# Mutating a nanobody against a single-stranded DNA-binding protein

The target, a single-stranded DNA-binding protein from Chloroflexales (possibly one domain of it): MSDLCRVLMIGHLSRDLQRRRRDDGVIYGVSTLCAARTLLVAGHPVVATTRLTLEVVGAARVASVAQQFGAGSRVLVEGHLELREATGIERLPLADGTGEVLVRVPRRELVLVVATIFNADPPLPTAEAQRQPAQVWWDEAA

The starting nanobody: DVQLQASGGGSVQAGGSLRLSCVASQNIFGVSSSGWYRQVPGSQRERVALINRYYIDYAGSVEGRFTISRDNAKNSIYLQMNNLKPEDSAVYYCRASYNKLYWGQGTQVTVSS

Predicted complex (target, then binder):
Amino acid sequence: MSDLCRVLMIGHLSRDLQRRRRDDGVIYGVSTLCAARTLLVAGHPVVATTRLTLEVVGAARVASVAQQFGAGSRVLVEGHLELREATGIERLPLADGTGEVLVRVPRRELVLVVATIFNADPPLPTAEAQRQPAQVWWDEAA
Amino acid sequence: DVQLQASGGGSVQAGGSLRLSCVASQNIFGVSSSGWYRQVPGSQRERVALINRYYIDYAGSVEGRFTISRDNAKNSIYLQMNNLKPEDSAVYYCRASYNKLYWGQGTQVTVSS
């Protein structure tokens, strides 16, 4: 029996989907999902960005997603988070000052595993809509 | 569907300039994420510049030399390429991201020493 983790995000991809292969032969694709928010810090607007690794599993799904979406695409993503063990690289200077050694270190990151991904671009205005006044009085009632 | 038509490629000597244009069949550049990619034979396409409603981004190798711009009235984006180098030689493609990816046909840029 598993607990539940479900995440819904709207944002944009910062990179084209990068195809990769796991040790078990499974094909997956990796990108980054970015969601920007405006916060007030001491009365000044500051843009804060949440960045999350996005993972699409399966060769057919990777091909389909990569054909439709890429860097800059605005998407709605539903999926779950996984905490992944990853490998980072640390540069450690040698004590005698002659250079650096690179050390592999364990690190963890949250990955959004995609269940569903949709286009989230707004519709284009039609020629008819451009000729008519705005009909949405909800916006005016604020 | 949206069709993109790229033009403006050609041959120049190093240090020269070229201006690429991309015209869309629909008025999408005001709402899309769009830009230029380039490819040399045997390599993957690489992103050169991206423009959308929020920001402009350049590859490090072209920053300061290339300028992307948008003219919504002409339904076009442009890439002004200054101080061209032989390593800029490639086929250049425009791309628009709106509901899906749309690619233009390539236009060749050749920079000779």
């Amino acid at each position: 029996m598993s607990d539940l983790c479900r995440v819904l995000m709207i944002g944009h991809l910062s990179r084209d989907l990068q195809r990769r292969r796991r040790d078990d032969g499974v094909i997956y694709g990796v990108s980054t999902l970015c969601a920007a928010r405006t916060l007030l810090v001491a009365g000044h607007p500051v843009v804060a960005t949440t960045r999350l690794t996005l993972e699409v599993v399966g060769a057919a799904r990777v091909a389909s997603v990569a054909q439709q979406f890429g860097a800059g695409s605005r998407v709605l993503v539903e999926g779950h988070l996984e905490l992944r063990e990853a490998t980072g690289i640390e540069r450690l200077p040698l004590a005698d000052g002659t250079g650096e050694v690179l050390v592999r270190v364990p690190r963890r990151e949250l990955v959004l595993v995609v269940a569903t991904i949709f286009n989230a671009d707004p519709p284009l205005p039609t020629a008819e809509a451009q000729r008519q006044p705005a009909q949405v009085w909800w916006d005016e009632a604020a | 569907d949206v069709q993109l038509q790229a033009s403006g490629g050609g041959s120049v000597q190093a240090g020269g300039s070229l201006r690429l244009s991309c015209v869309a069949s629909q008025n999408i550049f005001g709402v899309s994420s769009s830009g230029w990619y380039r490819q040399v034979p045997g390599s993957q396409r690489e992103r050169v510049a991206l423009i959308n409603r929020y920001y402009i981004d350049y590859a490090g190798s072209v920053e300061g030399r290339f300028t992307i711009s948008r003219d919504n009235a002409k339904n076009s984006i442009y890439l002004q390429m200054n101080n061209l180098k032989p390593e800029d030689s490639a086929v250049y493609y425009c791309r628009a991201s709106y509901n899906k990816l749309y690619w233009g046909q390539g236009t060749q840029v050749t920079v000779s020493s």

The starting site includes target Asp16, the stretch from Gln68 to Ser73, and a loop carrying Asp121, Pro122 and Leu124. The binder's CDR3 makes most of the contacts, helped by CDR1 and by framework residues Tyr37 and Arg47. Numbering is sequential along each chain and follows no antibody scheme.

All structures and binding effects here are computed, not measured. Each variant is compared with its parent, the best design so far.

## I28P/S33N

Here I28P/S33N is examined, and predicted binding is diminished. In CDR1, Ile28 packs against target Leu124, a contact proline gives up, while Asn33 keeps serine's contact with target Gly72. Binder Arg47 also loses its hydrogen bond to the target's Ser14 backbone. These losses may contribute, as may proline's rigidity. Neither mutation is kept.

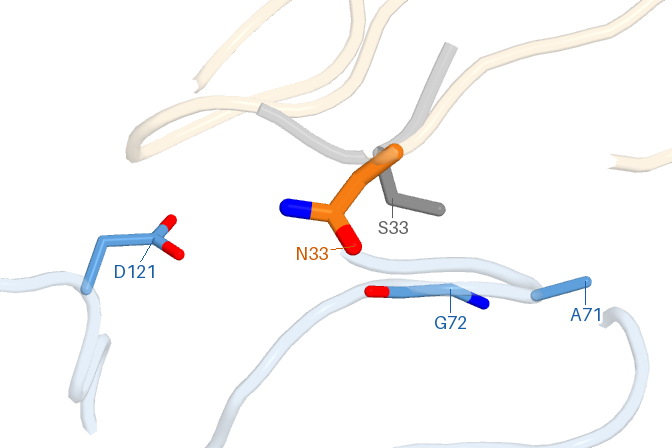
S33N is shown near target Ala71, Gly72 and Asp121, with the old side chain gray, the new one orange and target residues blue. In every panel, a dashed line is a polar contact in that particular model; the text counts only contacts that most of the models share.

## Y98W/L101F

With Y98W/L101F installed, the nanobody is predicted to be a far inferior binder. In the parent's CDR3, Tyr98 lies against target Asp121, Pro122 and Leu124, hydrogen bonding to that loop's backbone. Binder Leu101 covers target Gln68, Phe69 and Gly70 and pairs its backbone with Gln68. Larger rings may overfill these spots, but the variant has no reliable pose to inspect. The parent stays.

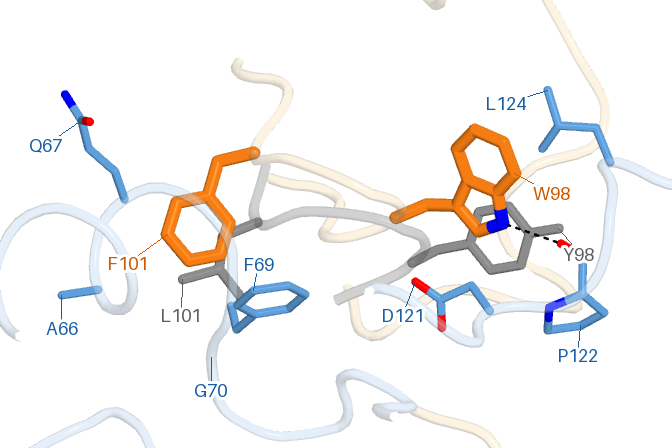
Y98W/L101F appears with target Phe69, Gly70, Pro122 and Leu124.

## Y55H/L101N

Variant Y55H/L101N is expected to bind much more loosely than the parent. Tyr55, in CDR2, only grazes target His12, whereas binder Leu101 is central to the interface. Replacing its nonpolar side chain with an amide seems the likelier cause, although no convincing complex emerges to check this. Both mutations are dropped.

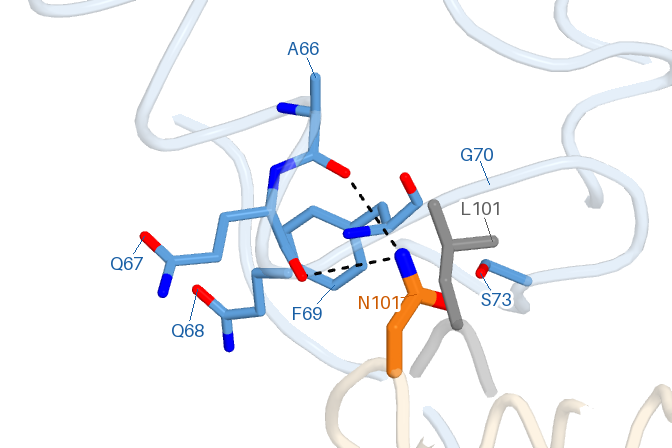
L101N is drawn beside target Gln68, Phe69 and Gly70.

## Y54R/N99G

Y54R/N99G on the binder moves predicted binding up. In CDR2, Arg54 reaches target Ala142, where tyrosine had no stable contact. In CDR3, Gly99 keeps asparagine's backbone hydrogen bond to target Asp121 but loses the one to Gln68.

Binder Ile28 and Arg47 also lose their contacts, and Tyr98 loses its bond to the target's Leu124 backbone, so contacts alone do not explain the gain. Glycine may let the loop turn with less strain. This variant becomes the parent.

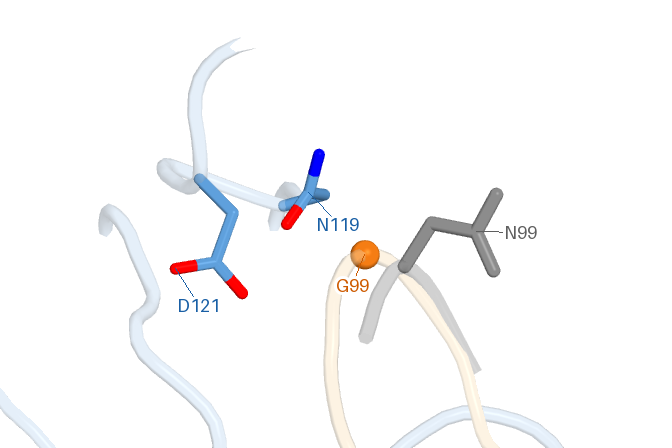
N99G is shown with target Asn119 and Asp121.

## R95L/G99I

Next comes R95L/G99I, which greatly diminishes predicted binding. Arg95, in CDR3, forms a salt bridge with target Asp16 and a hydrogen bond to the Ala71 backbone. Leucine's side chain can do neither. Branched isoleucine may also disturb the backbone shape through which Gly99 meets target Asp121. The variant cannot be placed with confidence and is discarded.

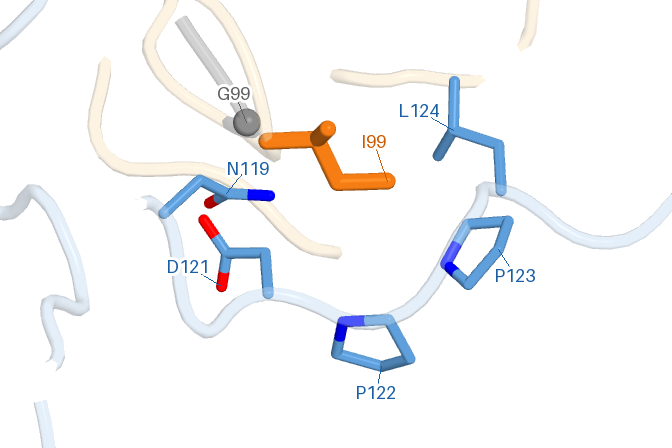
G99I is laid onto the parent's pose near target Asn119, Asp121 and Pro122.

## R54Q/S97Y

Carrying R54Q/S97Y, the nanobody is modelled as a much poorer binder. The parent's small Ser97, in CDR3, hydrogen bonds to target Ser73, and a tyrosine ring may not fit there. Gln54 also removes a positive charge beside target Ala142. No dependable pose emerges, the two effects remain entangled, and the parent is retained.

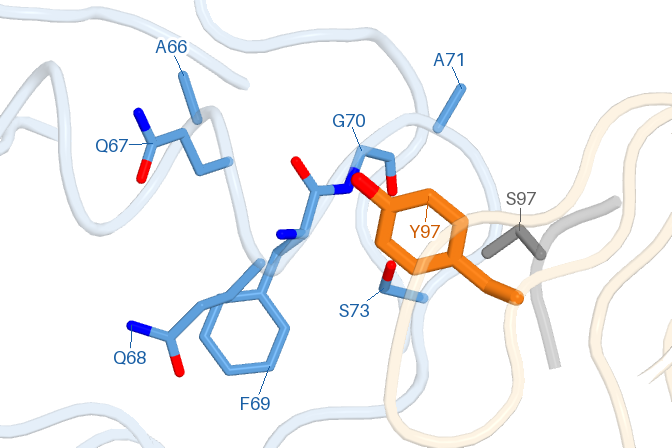
S97Y appears among target Gln68, Gly70, Ala71 and Ser73.

## L50V/R53K

Variant L50V/R53K is expected to bind more loosely than the parent. In CDR2, Leu50 brushes target Ala71 and Arg53 brushes target Asp139, and neither shorter replacement holds a contact. The pose shifts, giving binder Ser33 a hydrogen bond to the Ala71 backbone. The lost reach may outweigh that gain. Neither mutation carries forward.

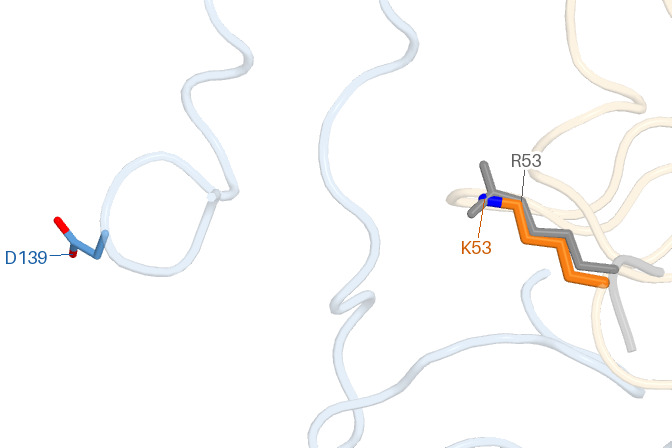
R53K is drawn with target Asp139.

## S33N/Y98I

S33N/Y98I on the binder sends predicted binding far down. The parent's Tyr98 rests on target Asp121, Pro122 and Leu124 and hydrogen bonds to the Pro122 backbone, and isoleucine offers neither its flat ring nor its hydroxyl. Binder Ser33 lies against target Gly72, a contact asparagine preserves in I28P/S33N. Losing the tyrosine thus seems the likelier cause, though the modelled pose is too uncertain to confirm it. The parent is unchanged.

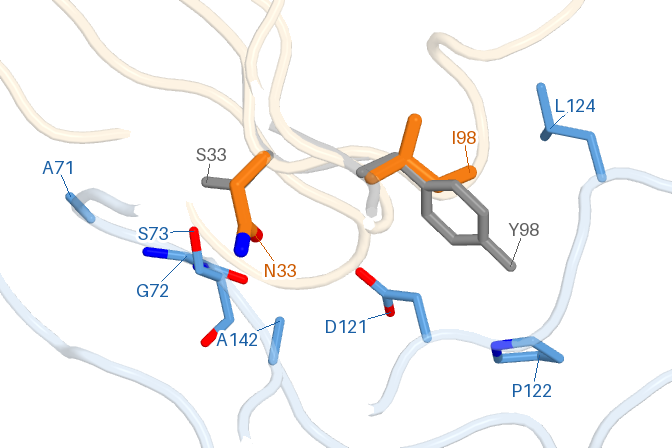
S33N/Y98I is laid onto the parent's pose near target Gly72, Asp121, Pro122 and Leu124.

## L50Y/Y55F

L50Y/Y55F raises predicted binding over the parent's. Tyr50 packs against target Ala71, which leucine only skimmed, and a shift in pose returns binder Ile28 to target Leu124. Binder position 55 makes no lasting contact before or after. The broader ring at 50 is therefore the more plausible contributor, though it is not tested alone. Both mutations are kept.

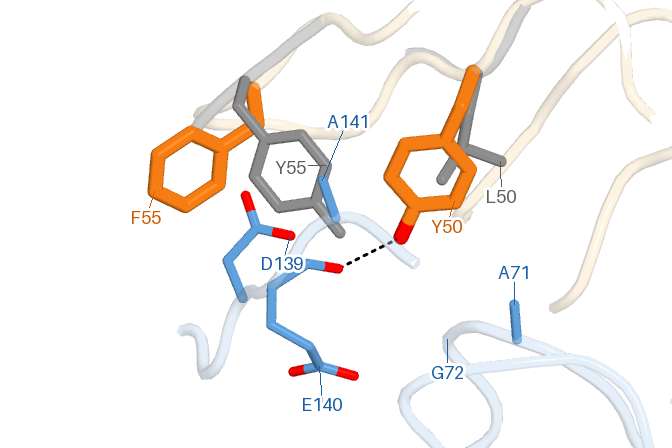
L50Y/Y55F is shown near target Ala71, Gly72 and Glu140, with the old binder laid onto the new pose.

## S97N/L101N

Here the pair is S97N/L101N, and computed binding is sharply diminished. Asn97 is polar like serine but may be too large beside target Ser73. Asn101 again puts an amide where leucine covers target Gln68 through Gly70. Without a credible pose, both explanations remain inferences. The parent stands.

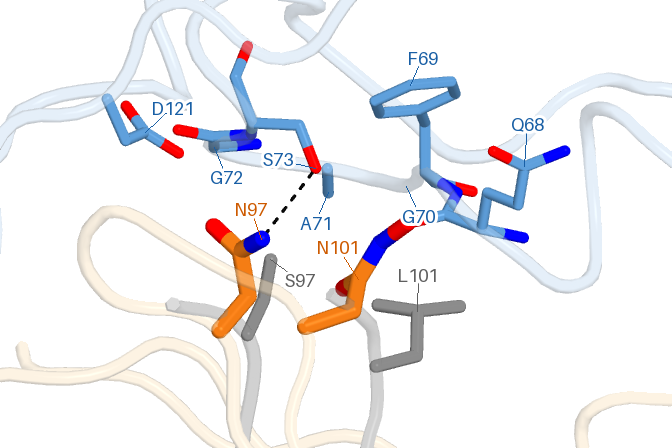
S97N/L101N appears along target Gln68 through Ser73.

## R54K/R95Y

With R54K/R95Y in place, a far weaker binder is predicted. Arg54 has no persistent contact in this parent, and lysine preserves its charge. Tyr95, however, cannot form the salt bridge with target Asp16. Like R95L/G99I, this variant lacks a reliable pose, suggesting that the charge pair matters. The mutations are set aside.

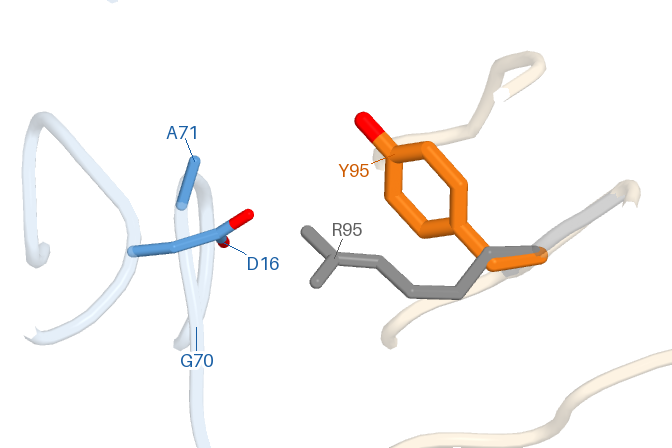
R95Y is laid onto the parent's pose beside target Asp16, Gly70 and Ala71.

## Y50H/R53G

Variant Y50H/R53G is predicted to bind less tightly than the parent. The smaller, more polar His50 only just reaches target Ala71, against which tyrosine packs. Binder position 53 has no stable contact either way, although glycine could loosen CDR2. Reduced packing at 50 is a reasonable explanation, and the parent is kept.

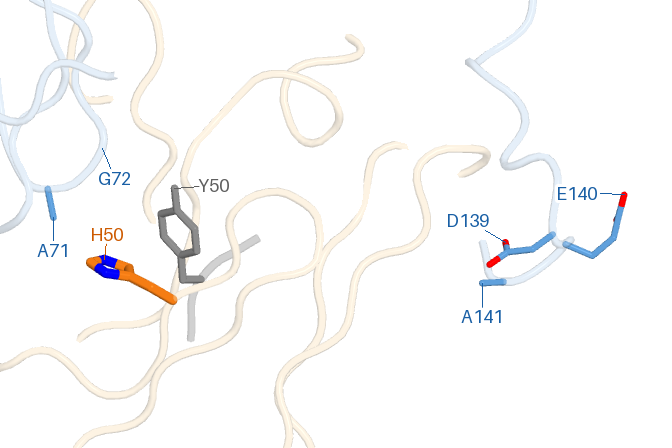
Y50H is drawn near target Ala71, Gly72 and Glu140.

## Y50W/S97A

Y50W/S97A on the binder sends predicted binding up. Trp50 rests against target Glu140 instead of Ala71, and binder Asn52 gains a hydrogen bond to the same glutamate. Ala97 gives up the bond to target Ser73 and lightly touches Ala71 through Ser73. Small size may thus matter more than a hydroxyl at 97, while the broad indole probably helps engage the target's C-terminal tail. This variant becomes the parent.

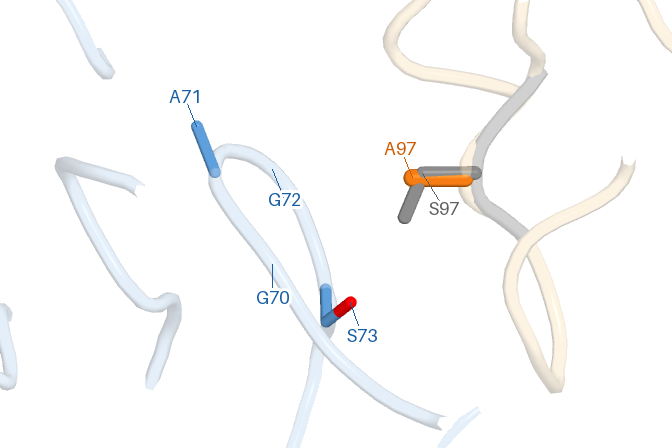
S97A is shown beside target Gly70 through Ser73.

## I28W/F55L

When I28W/F55L is examined, predicted binding is greatly diminished. Trp28 packs against target Leu124, which isoleucine only grazes in this parent, and Leu55 newly brushes target His12. But the pose shifts: binder Trp50 leaves Glu140 for His12 and Gly72, Asn52 loses its Glu140 bond, and Arg53 comes off target Trp137. Binder Tyr98 regains its bond to the Leu124 backbone, yet releasing the tail plausibly costs more. Neither mutation is kept.

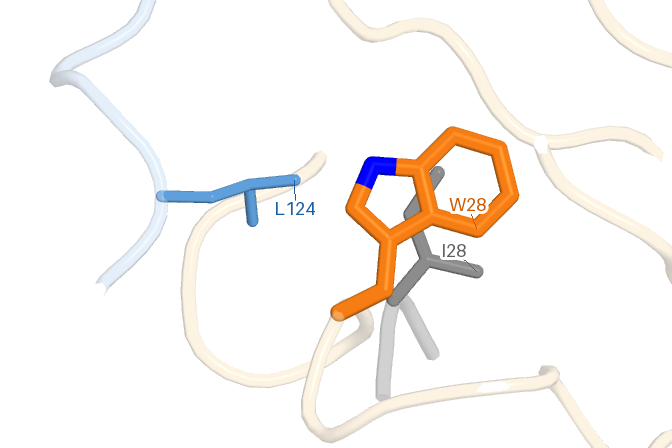
I28W appears with target Leu124.

## G30N/L101V

With G30N/L101V installed, the nanobody is expected to be a far inferior binder. Gly30, in CDR1, lightly touches target Gln130 and Trp137, where an added side chain might crowd. Val101 remains nonpolar but is shorter and branches earlier than leucine, so it may fit target Gln68 through Gly70 poorly. No trustworthy pose is found, and the parent remains.

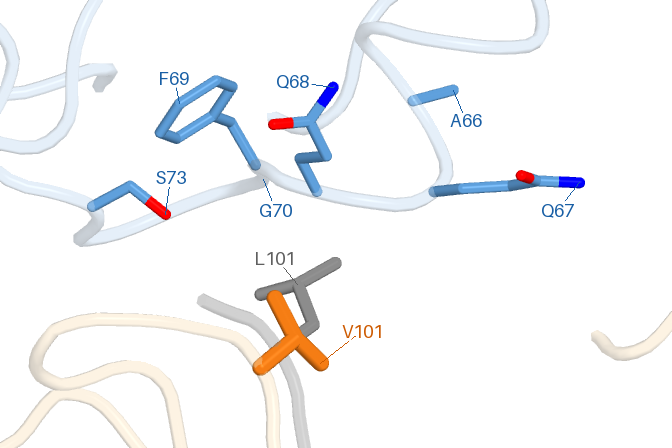
L101V is drawn beside target Gln68, Phe69 and Gly70.

## The resulting design

The best design is the Y50W/S97A variant, which carries L50W/Y54R/Y55F/S97A/N99G relative to the start. It is predicted to bind far better than the starting nanobody, with a confidently modelled interface.

Its sequence: DVQLQASGGGSVQAGGSLRLSCVASQNIFGVSSSGWYRQVPGSQRERVAWINRRFIDYAGSVEGRFTISRDNAKNSIYLQMNNLKPEDSAVYYCRAAYGKLYWGQGTQVTVSS

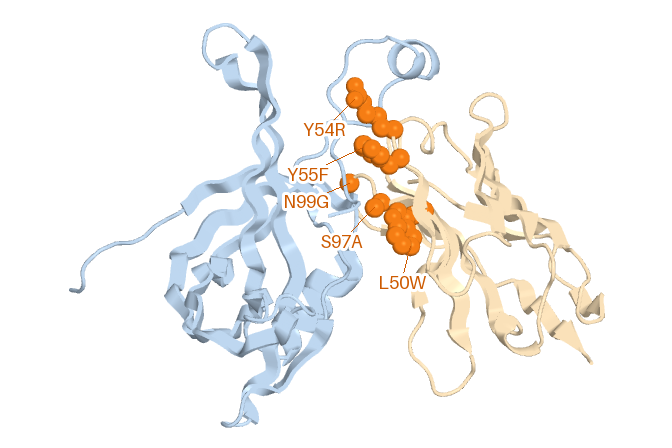
The whole final complex shows the target in pale blue and the binder in pale orange, with side chains that differ from the start as orange spheres.

## What this target wants

Mutations come in pairs throughout, so preferences at single positions are inferred. In the binder's CDR3, the predictions favor positively charged Arg95 opposite target Asp16, Tyr98 against the target's Asp121 to Leu124 loop, and Leu101 over target Gln68 through Gly70. Between these anchors they favor small residues, alanine at 97 and glycine at 99.

In CDR2, they favor a large aromatic residue at 50. In the final model, binder Trp50, Ser33, Arg47 and Asn52 surround target Glu140 with packing, hydrogen bonds and a salt bridge, while binder Arg53 and Arg54 lie against target Trp137.

The predictions argue against replacing the CDR3 anchors, even with similar residues, adding bulk at 97 or 99, or shrinking 50. They also disfavor extra contact at the edge of the site when it comes at the expense of the hold on the target's tail.